# Designing an antibody Fv against aspartate 1-decarboxylase

Target, aspartate 1-decarboxylase (residues unprefixed): MQRFMMKSKIHRAIVTDANLNYQGSITIDKNLMELADILPNEKVQVLNINNGARFDTYAIEGERGSGTICINGAAARLCQVGDIIIIISYAIMDDEEAKNYKPKVIFVDENNKPVNM

Starting Fv (heavy chain H:, light chain L:, each numbered sequentially): VH: EVQLLESGGGLVQPGGSLRLSCAASGFTFSKFVMSWVRQAPGKGLEWVSSISRSGEYTYYADSVKGRFTISRDNSKNTLYLQMNSLRAEDTAVYYCAREYNAFGPSKENEPVWGQGTTVTVSS VL: QAVLTQPASLSASPGASASLTCTLRSGFDVSDFSIYWYQQKPGSPPQYLLRYYSDSEKQQGSGVPSRFSGSKDASANAGILLISGLQSEDEADYYCMINYYTAQVFGGGTKLTVL

Predicted structure:
């Protein structure tokens, strides 16, 4: 039996920009992507704590150390600069792997710098 | 205009303490990460410490960790550096700096440096 | 071991161009970082010049002349500060910097002499 399992999350990151006129994606500081095991073009779920919005998109790399979290495309209507979000990645795991997997939880400061590394 | 003005430098004996202050004006202080960067005589720039916008998160270079404490008072637009157990190698000009801010438009988010205050630790 | 390496000195003639390099240590990829550049004249604090990540993502500092520009040399794993049309006032120390997680990392600086 296979299960959809939370693989990782970036917890309470802050939206730094929202760009309506770009292809749908989320730009994420490459340091955070690596810590959260998120590959370029990987599907992620975004939850906006400020307004309750939930949407899926794909990740693209932002510059390391920038703290960039930019919502691109139509989802920019669901986020404003300063909104607090959770970025979640999922994986399909067999029952045996799922029982032993520990998800990666990345905590960030107010500038999206990782604080638990 | 944007200004950062350091004070509190001086001459101190090894093992002594000093507290540096940096008065900020001309910008919304509470929106920026602030840092201290030092420069020993005739040497390059060395990052010392940074503090998050709220003051909740503090970061230190290994050379000062456990001896220096960065803090801020956003109601007074002031950054602080408490320096304890001072050593001769801490002798430097200490600069207060506003770090680049990735939030929003770029017009007023660039780095800014103060004039510096001199700390001399005599052996 | 140094993360950023800059040559200690560089000389160039007025009106010429100077190319200042900031080389990242093996294990760091220059394409991943914004390279920040600062100018420091004797007796003065550092002044922000510019940030370069890519041609589409860069920032010129306020009041910094357009003859200052940033780029990267991927084959050398280096950030580049180009100063064209050199003037005597460009004689200064130049520092590069990157953000590495929660720390700032500076190069050792290059002393530019304009003769």
């Amino acid at each position: 039996m296979q299960r959809f399992m939370m693989k990782s999350k970036i917890h309470r990151a802050i939206v730094t920009d929202a760009n309506l006129n770009y292809q749908g994606s989320i730009t994420i500081d490459k340091n955070l992507m690596e810590l959260a095991d998120i590959l370029p073009n990987e599907k992620v779920q975004v939850l906006n704590i400020n307004n309750g919005a939930r949407f899926d998109t794909y990740a693209i790399e932002g510059e390391r150390g920038s703290g960039t979290i930019c919502i691109n495309g139509a989802a920019a209507r669901l986020c404003q600069v300063g909104d607090i979000i959770i970025i979640i990645s999922y994986a399909i795991m067999d029952d045996e792997e799922a029982k032993n997997y520990k998800p990666k939880v990345i905590f960030v400061d107010e500038n999206n710098k990782p604080v638990n590394m | 205009e944007v200004q950062l003005l350091e004070s509190g430098g001086g001459l101190v004996q090894p093992g002594g303490s000093l507290r540096l202050s940096c008065a900020a004006s001309g910008f919304t202080f509470s929106k920026f990460v602030m840092s201290w960067v030092r420069q020993a005589p005739g040497k390059g720039l060395e990052w010392v410490s940074s503090i998050s916008r709220s003051g909740e998160y503090t970061y230190y270079a290994d050379s000062v960790k456990g001896r220096f404490t960065i803090s801020r008072d956003n109601s007074k637009n002031t950054l602080y550096l408490q320096m304890n157990s001072l050593r001769a190698e801490d002798t430097a000009v200490y600069y207060c700096a506003r770090e680049y801010n990735a939030f929003g438009p770029s017009k007023e988010n660039e780095p800014v440096w103060g004039q510096g205050t001199t700390v001399t630790v005599s052996s | 071991q140094a993360v950023l390496t800059q040559p200690a000195s560089l000389s160039a003639s007025p009106g010429a161009s100077a190319s200042l390099t900031c080389t990242l240590r093996s294990g760091f990829d220059v394409s991943d970082f914004s390279i920040y550049w600062y100018q420091q004249k004797p007796g003065s604090p550092p002044q922000y010049l510019l940030r370069y990540y890519s041609d589409s993502e860069k920032q010129q500092g306020s009041g910094v002349p357009s003859r200052f520009s940033g780029s990267k040399d991927a084959s050398a794993n280096a950030g580049i500060l180009l100063i064209s049309g050199l003037q005597s006032e460009d004689e200064a120390d130049y520092y590069c910097m990157i953000n590495y997680y929660t720390a700032q990392v500076f190069g050792g600086g290059t002393k530019l002499t304009v003769l």

All structures and binding effects here are computed, not measured.

## L:Y53T and L:N99D

Q: L:Y53 rests against target E63, and L:N99 against G65. Do L:Y53T and L:N99D weaken the interaction?

A: Yes, predicted binding weakens greatly, so the starting Fv remains the working design. Both contacts survive, but the L:R51 salt bridge to E63 disappears. Adding negative charge near this glutamate may be unfavorable, as may removing the ring.

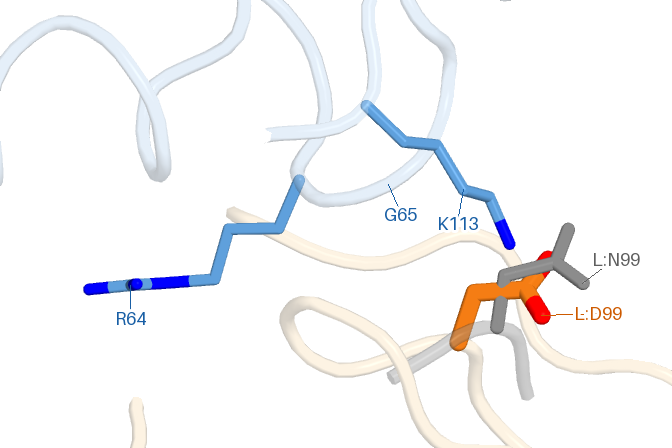
L:N99D near target R64, G65 and K113, with the old side chain gray, the new orange and target residues blue. The close-ups each come from a single predicted structure, whose polar contacts are dashed; a bond that most other predictions lack is treated as absent in the text.

## L:Y53H and L:Y101I

Q: L:Y53 touches E63, while L:Y101 in CDR-L3 covers M117 and the helical residues N31 and L35. Imagine a variant differing only by L:Y53H and L:Y101I. How would its affinity compare?

A: Predicted affinity is lower, and neither mutation is kept. Histidine still meets E63, but isoleucine touches only P114 and M117, perhaps being too short to reach the helix.

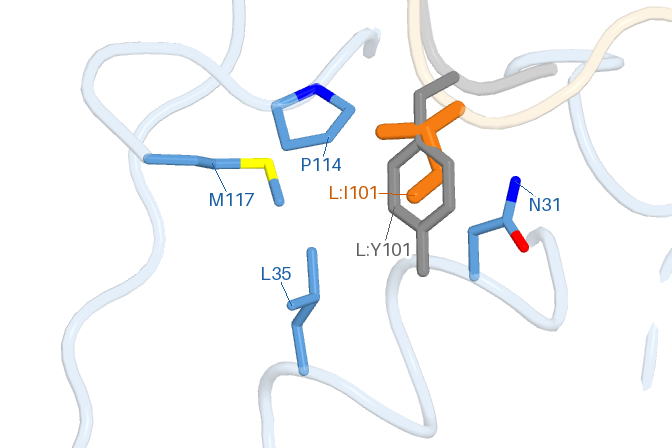
L:Y101I with target N31, L35, P114 and M117.

## H:K31S and H:F103I

Q: H:K31 has no lasting target contact, and H:F103 in CDR-H3 lies against I14 and T16. Is the H:K31S, H:F103I variant a weaker or stronger partner?

A: Apparently neither, by prediction, and the working design stands. Isoleucine keeps T16 but loses I14, while H:R53 gains contact with N111. An aromatic ring seems dispensable here.

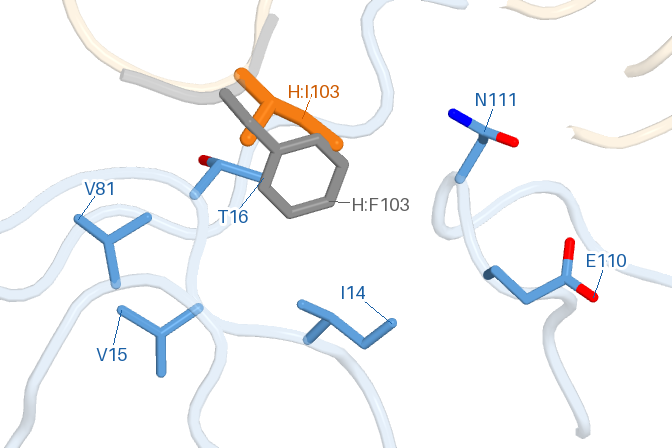
H:F103I with target I14, T16 and neighbors.

## H:S54P and L:T102S

Q: H:S54 in CDR-H2 hydrogen-bonds to target E110 through both backbone and side chain, while L:T102 grazes K113 and P114. Will H:S54P and L:T102S let the binder engage more strongly?

A: No, far less strongly in the prediction, and both are dropped. No reliable pose emerges. Proline, lacking both a hydroxyl and a backbone NH, is the likelier cause.

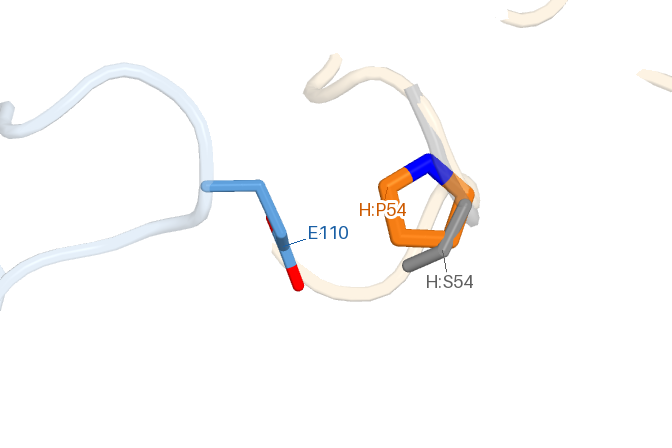
H:S54P with target E110.

## H:Y57L and H:F103M

Q: H:Y57 leans on D109 and V115, and H:F103 on I14 and T16. Do H:Y57L and H:F103M weaken the interaction?

A: Yes, predicted binding falls sharply, and the working design stays. The complex is too uncertain to assign contacts. Losing tyrosine's broad face may matter, though methionine's flexibility could contribute.

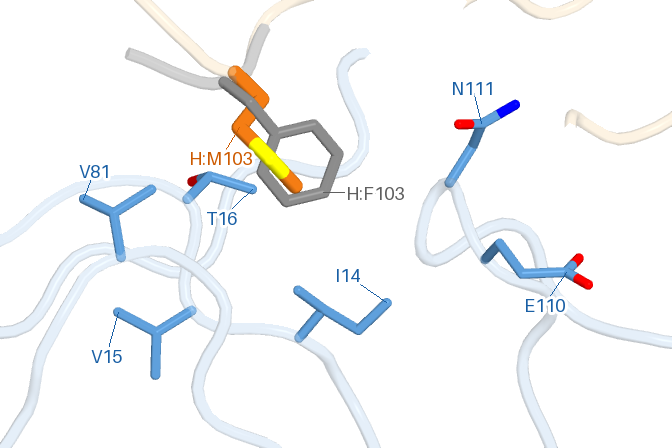
H:F103M with target I14, T16 and neighbors.

## H:F103G and L:Y101L

Q: H:F103 contacts I14 and T16, while L:Y101 spans N31, L35 and M117. Imagine changing only these, through H:F103G and L:Y101L. How would affinity compare?

A: Computed affinity is lower, so both are set aside. Glycine holds no steady contact and leucine misses L35, although H:R53 picks up N111. Less buried nonpolar surface plausibly explains the decline.

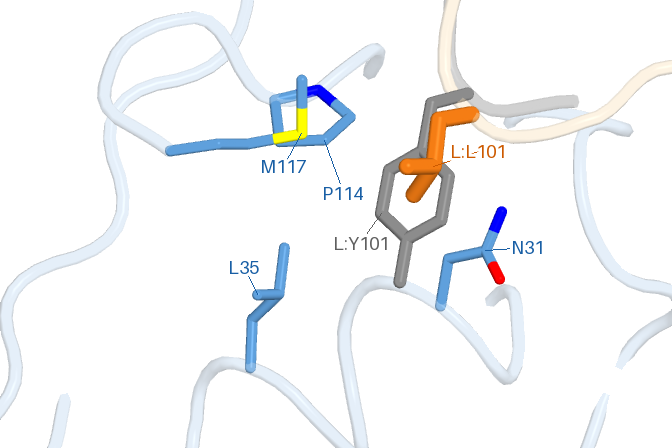
L:Y101L with target N31, L35, P114 and M117.

## L:S34A and L:Y53L

Q: L:S34 hydrogen-bonds to E63, which L:Y53 also touches. Is the L:S34A, L:Y53L variant a weaker or stronger partner?

A: Weaker, the prediction suggests, and it is not kept. Both new side chains touch E63, but the hydrogen bond is gone, and L:D32 now sits near the like-charged E61. The E63 carboxylate probably prefers polar company.

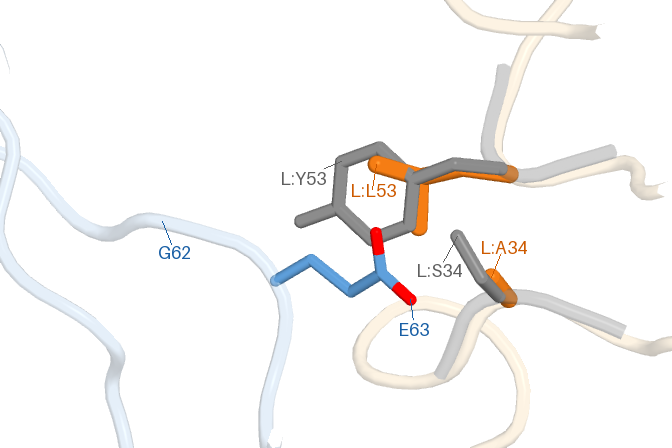
L:Y53L and L:S34A with target G62 and E63.

## H:S54R and H:G104L

Q: H:S54 hydrogen-bonds to target E110, and H:G104 just brushes T16. Will H:S54R and H:G104L let the binder engage more strongly?

A: No, modelled binding is much weaker, and both are discarded. Arginine forms a salt bridge with E110, but serine's hydrogen bonds vanish, along with the one from the H:R53 backbone. Leucine finds no stable contact. Opposite charge may be a poor substitute for well-placed donors, and replacing glycine could also strain CDR-H3.

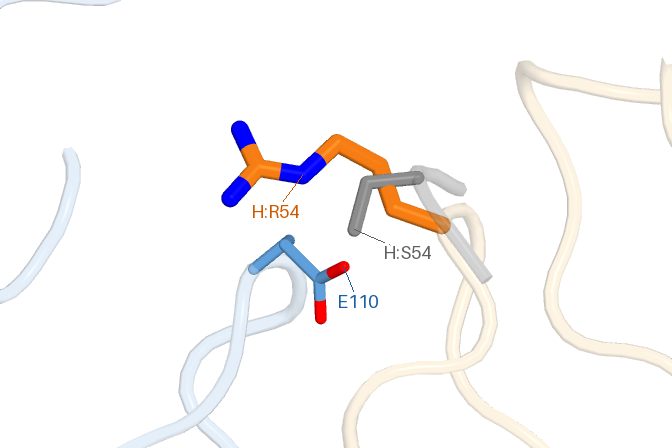
H:S54R with target E110.

## H:E108Q and H:E110L

Q: The binder's own H:E108 and H:E110, in CDR-H3, make no sustained target contact. Do H:E108Q and H:E110L weaken the interaction?

A: No, the predicted interaction tightens, and this variant becomes the working design. The contacts do not explain it: neither new residue steadily touches the target, and H:S54 loses its backbone hydrogen bond. Removing negative charge might ease repulsion from the target's acidic residues, or reshape the loop.

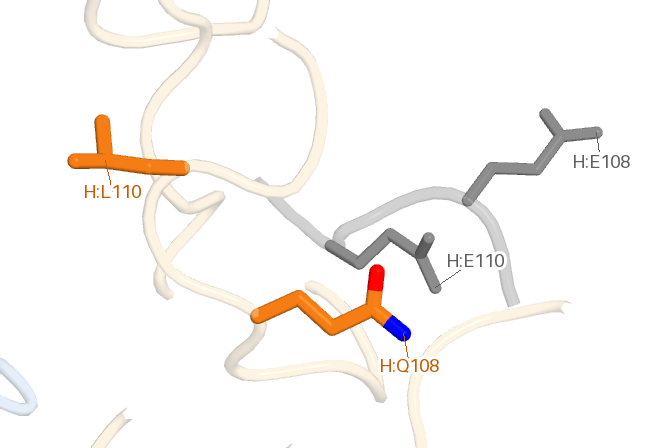
H:E108Q and H:E110L, with the old binder laid onto the new pose and no target residue near enough to draw.

## H:R53I and H:S54V

Q: H:R53 now hydrogen-bonds to N111 and the backbone of target E110, against which it rests. H:S54 also bonds to E110. Imagine adding only H:R53I and H:S54V. How would affinity compare?

A: It is predicted to be lower than that of the working design, which stays. Isoleucine lies against E110, valine scarcely reaches it, and H:Y57 loses touch with it. Neither new side chain can hydrogen-bond, which likely accounts for the loss.

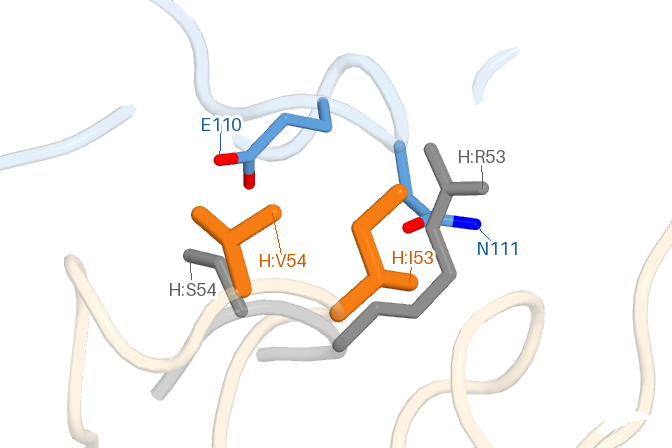
H:R53I and H:S54V with target E110 and N111.

## H:S52H and L:Y101D

Q: H:S52 hydrogen-bonds to target E110, and L:Y101 covers N31, L35 and M117. Is the H:S52H, L:Y101D variant a weaker or stronger partner?

A: Far weaker, by prediction, so it is dropped. Without a trustworthy pose, reasons are tentative: histidine may crowd E110, and aspartate may suit the nonpolar L35 and M117 poorly.

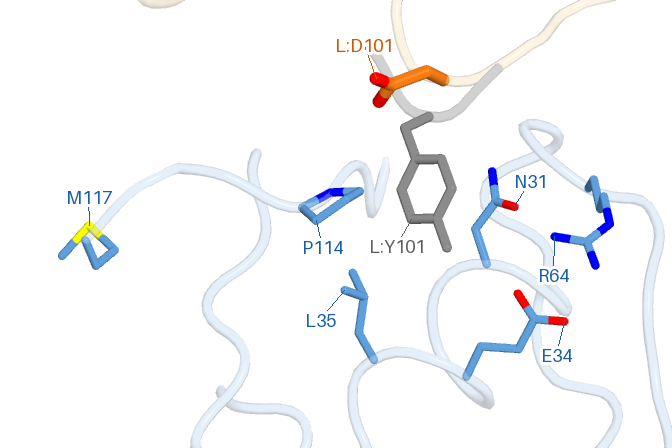
L:Y101D with target N31, E34, L35 and M117.

## H:Y57V and L:S34T

Q: H:Y57 now contacts target D109, E110 and V115, while L:S34 hydrogen-bonds to E63. Will H:Y57V and L:S34T let the binder engage more strongly?

A: No, computed binding is far weaker, and neither is retained. Threonine preserves the hydrogen bond, and valine keeps D109 and V115 but loses E110. Among other shifts, H:F103 leaves I14. These modest changes hardly explain so large a drop, though both variants lacking H:Y57 fare badly, suggesting that its ring matters.

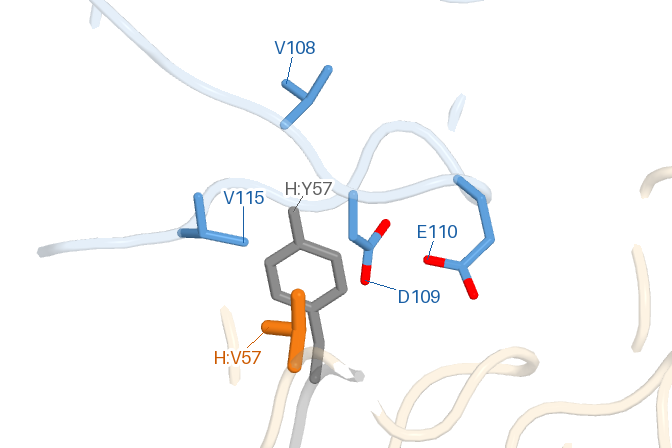
H:Y57V with target V108, D109, E110 and V115.

## H:F103L and L:T102N

Q: H:F103 sits against I14 and T16, and L:T102 only skims K113 and P114. Do H:F103L and L:T102N weaken the interaction?

A: No, the modelled interaction tightens, and both join the working design. Leucine retains I14 and T16, while asparagine presses against K113 and hydrogen-bonds to the P114 backbone. Elsewhere, H:Y100 gains a bond to the S66 backbone and H:Y59 meets K113, although H:R53 loses its N111 bond and H:Y57 its E110 contact. The amide's longer reach plausibly helps, but neither mutation is tested alone.

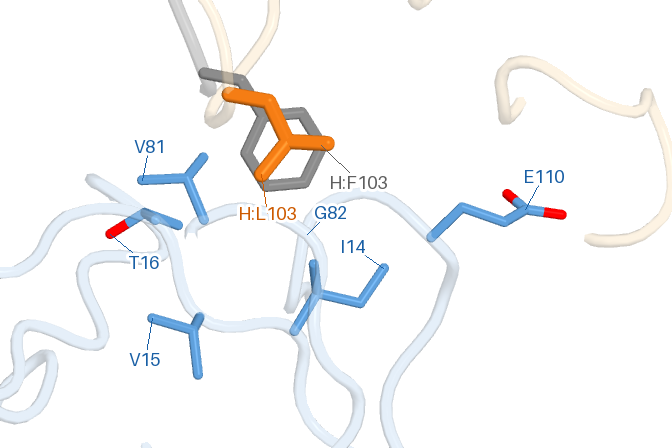
H:F103L with target I14, T16 and neighbors.

## H:N101S and H:K107I

Q: H:N101 lightly touches N111, and H:K107 now forms a salt bridge with E63. Imagine a variant differing only by H:N101S and H:K107I. How would its affinity compare?

A: Predicted affinity is lower, so the working design holds. Serine still grazes N111, but isoleucine leaves E63, and H:Y100 loses its hydrogen bonds to the G65 and S66 backbone. Lysine's charge may help hold CDR-H3 against this target loop.

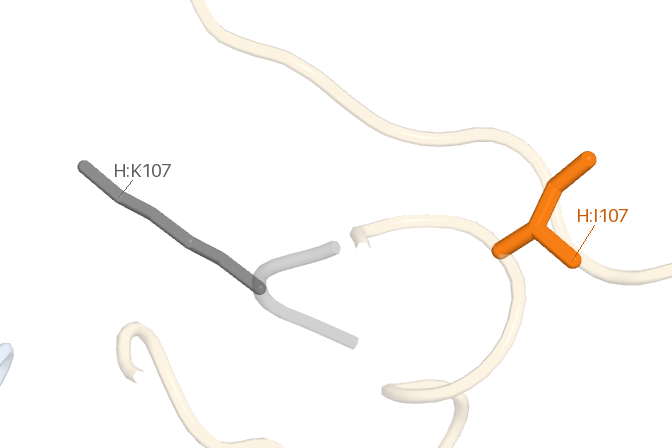
H:K107I, with the old binder laid onto the new pose and no target residue near enough to draw.

## What the target favors

The best design carries H:E108Q, H:E110L, H:F103L and L:T102N. Its interface is confidently modelled, and it is predicted to bind far better than the starting Fv.

Final sequence: VH: EVQLLESGGGLVQPGGSLRLSCAASGFTFSKFVMSWVRQAPGKGLEWVSSISRSGEYTYYADSVKGRFTISRDNSKNTLYLQMNSLRAEDTAVYYCAREYNALGPSKQNLPVWGQGTTVTVSS VL: QAVLTQPASLSASPGASASLTCTLRSGFDVSDFSIYWYQQKPGSPPQYLLRYYSDSEKQQGSGVPSRFSGSKDASANAGILLISGLQSEDEADYYCMINYYNAQVFGGGTKLTVL

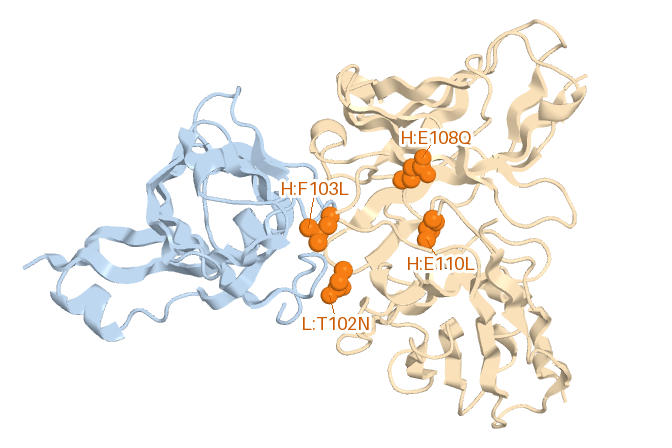
The final complex, with the target pale blue, the binder pale orange and side chains changed from the start as orange spheres.

The predictions favor hydrogen-bond donors around two target glutamates. E110 takes small hydroxyls at H:S52 and H:S54, supported by H:R53. E63 takes the L:S34 hydroxyl, the L:Y53 ring and positive charges at L:R51 and H:K107. Nearby, the acidic L:D32 pairs with K30 and R64, though no variant tests it.

They also favor broad tyrosines at H:Y57 and L:Y101, a hydrophobic side chain such as H:L103 against I14 and T16, an amide at L:N102 for the P114 backbone, and uncharged residues at H:Q108 and H:L110.

Since mutations come in pairs, each preference is an inference. On that footing, the predictions argue against proline or bulk at the serines holding E110, against shrinking the interface tyrosines, and against stripping E63 of its polar partners.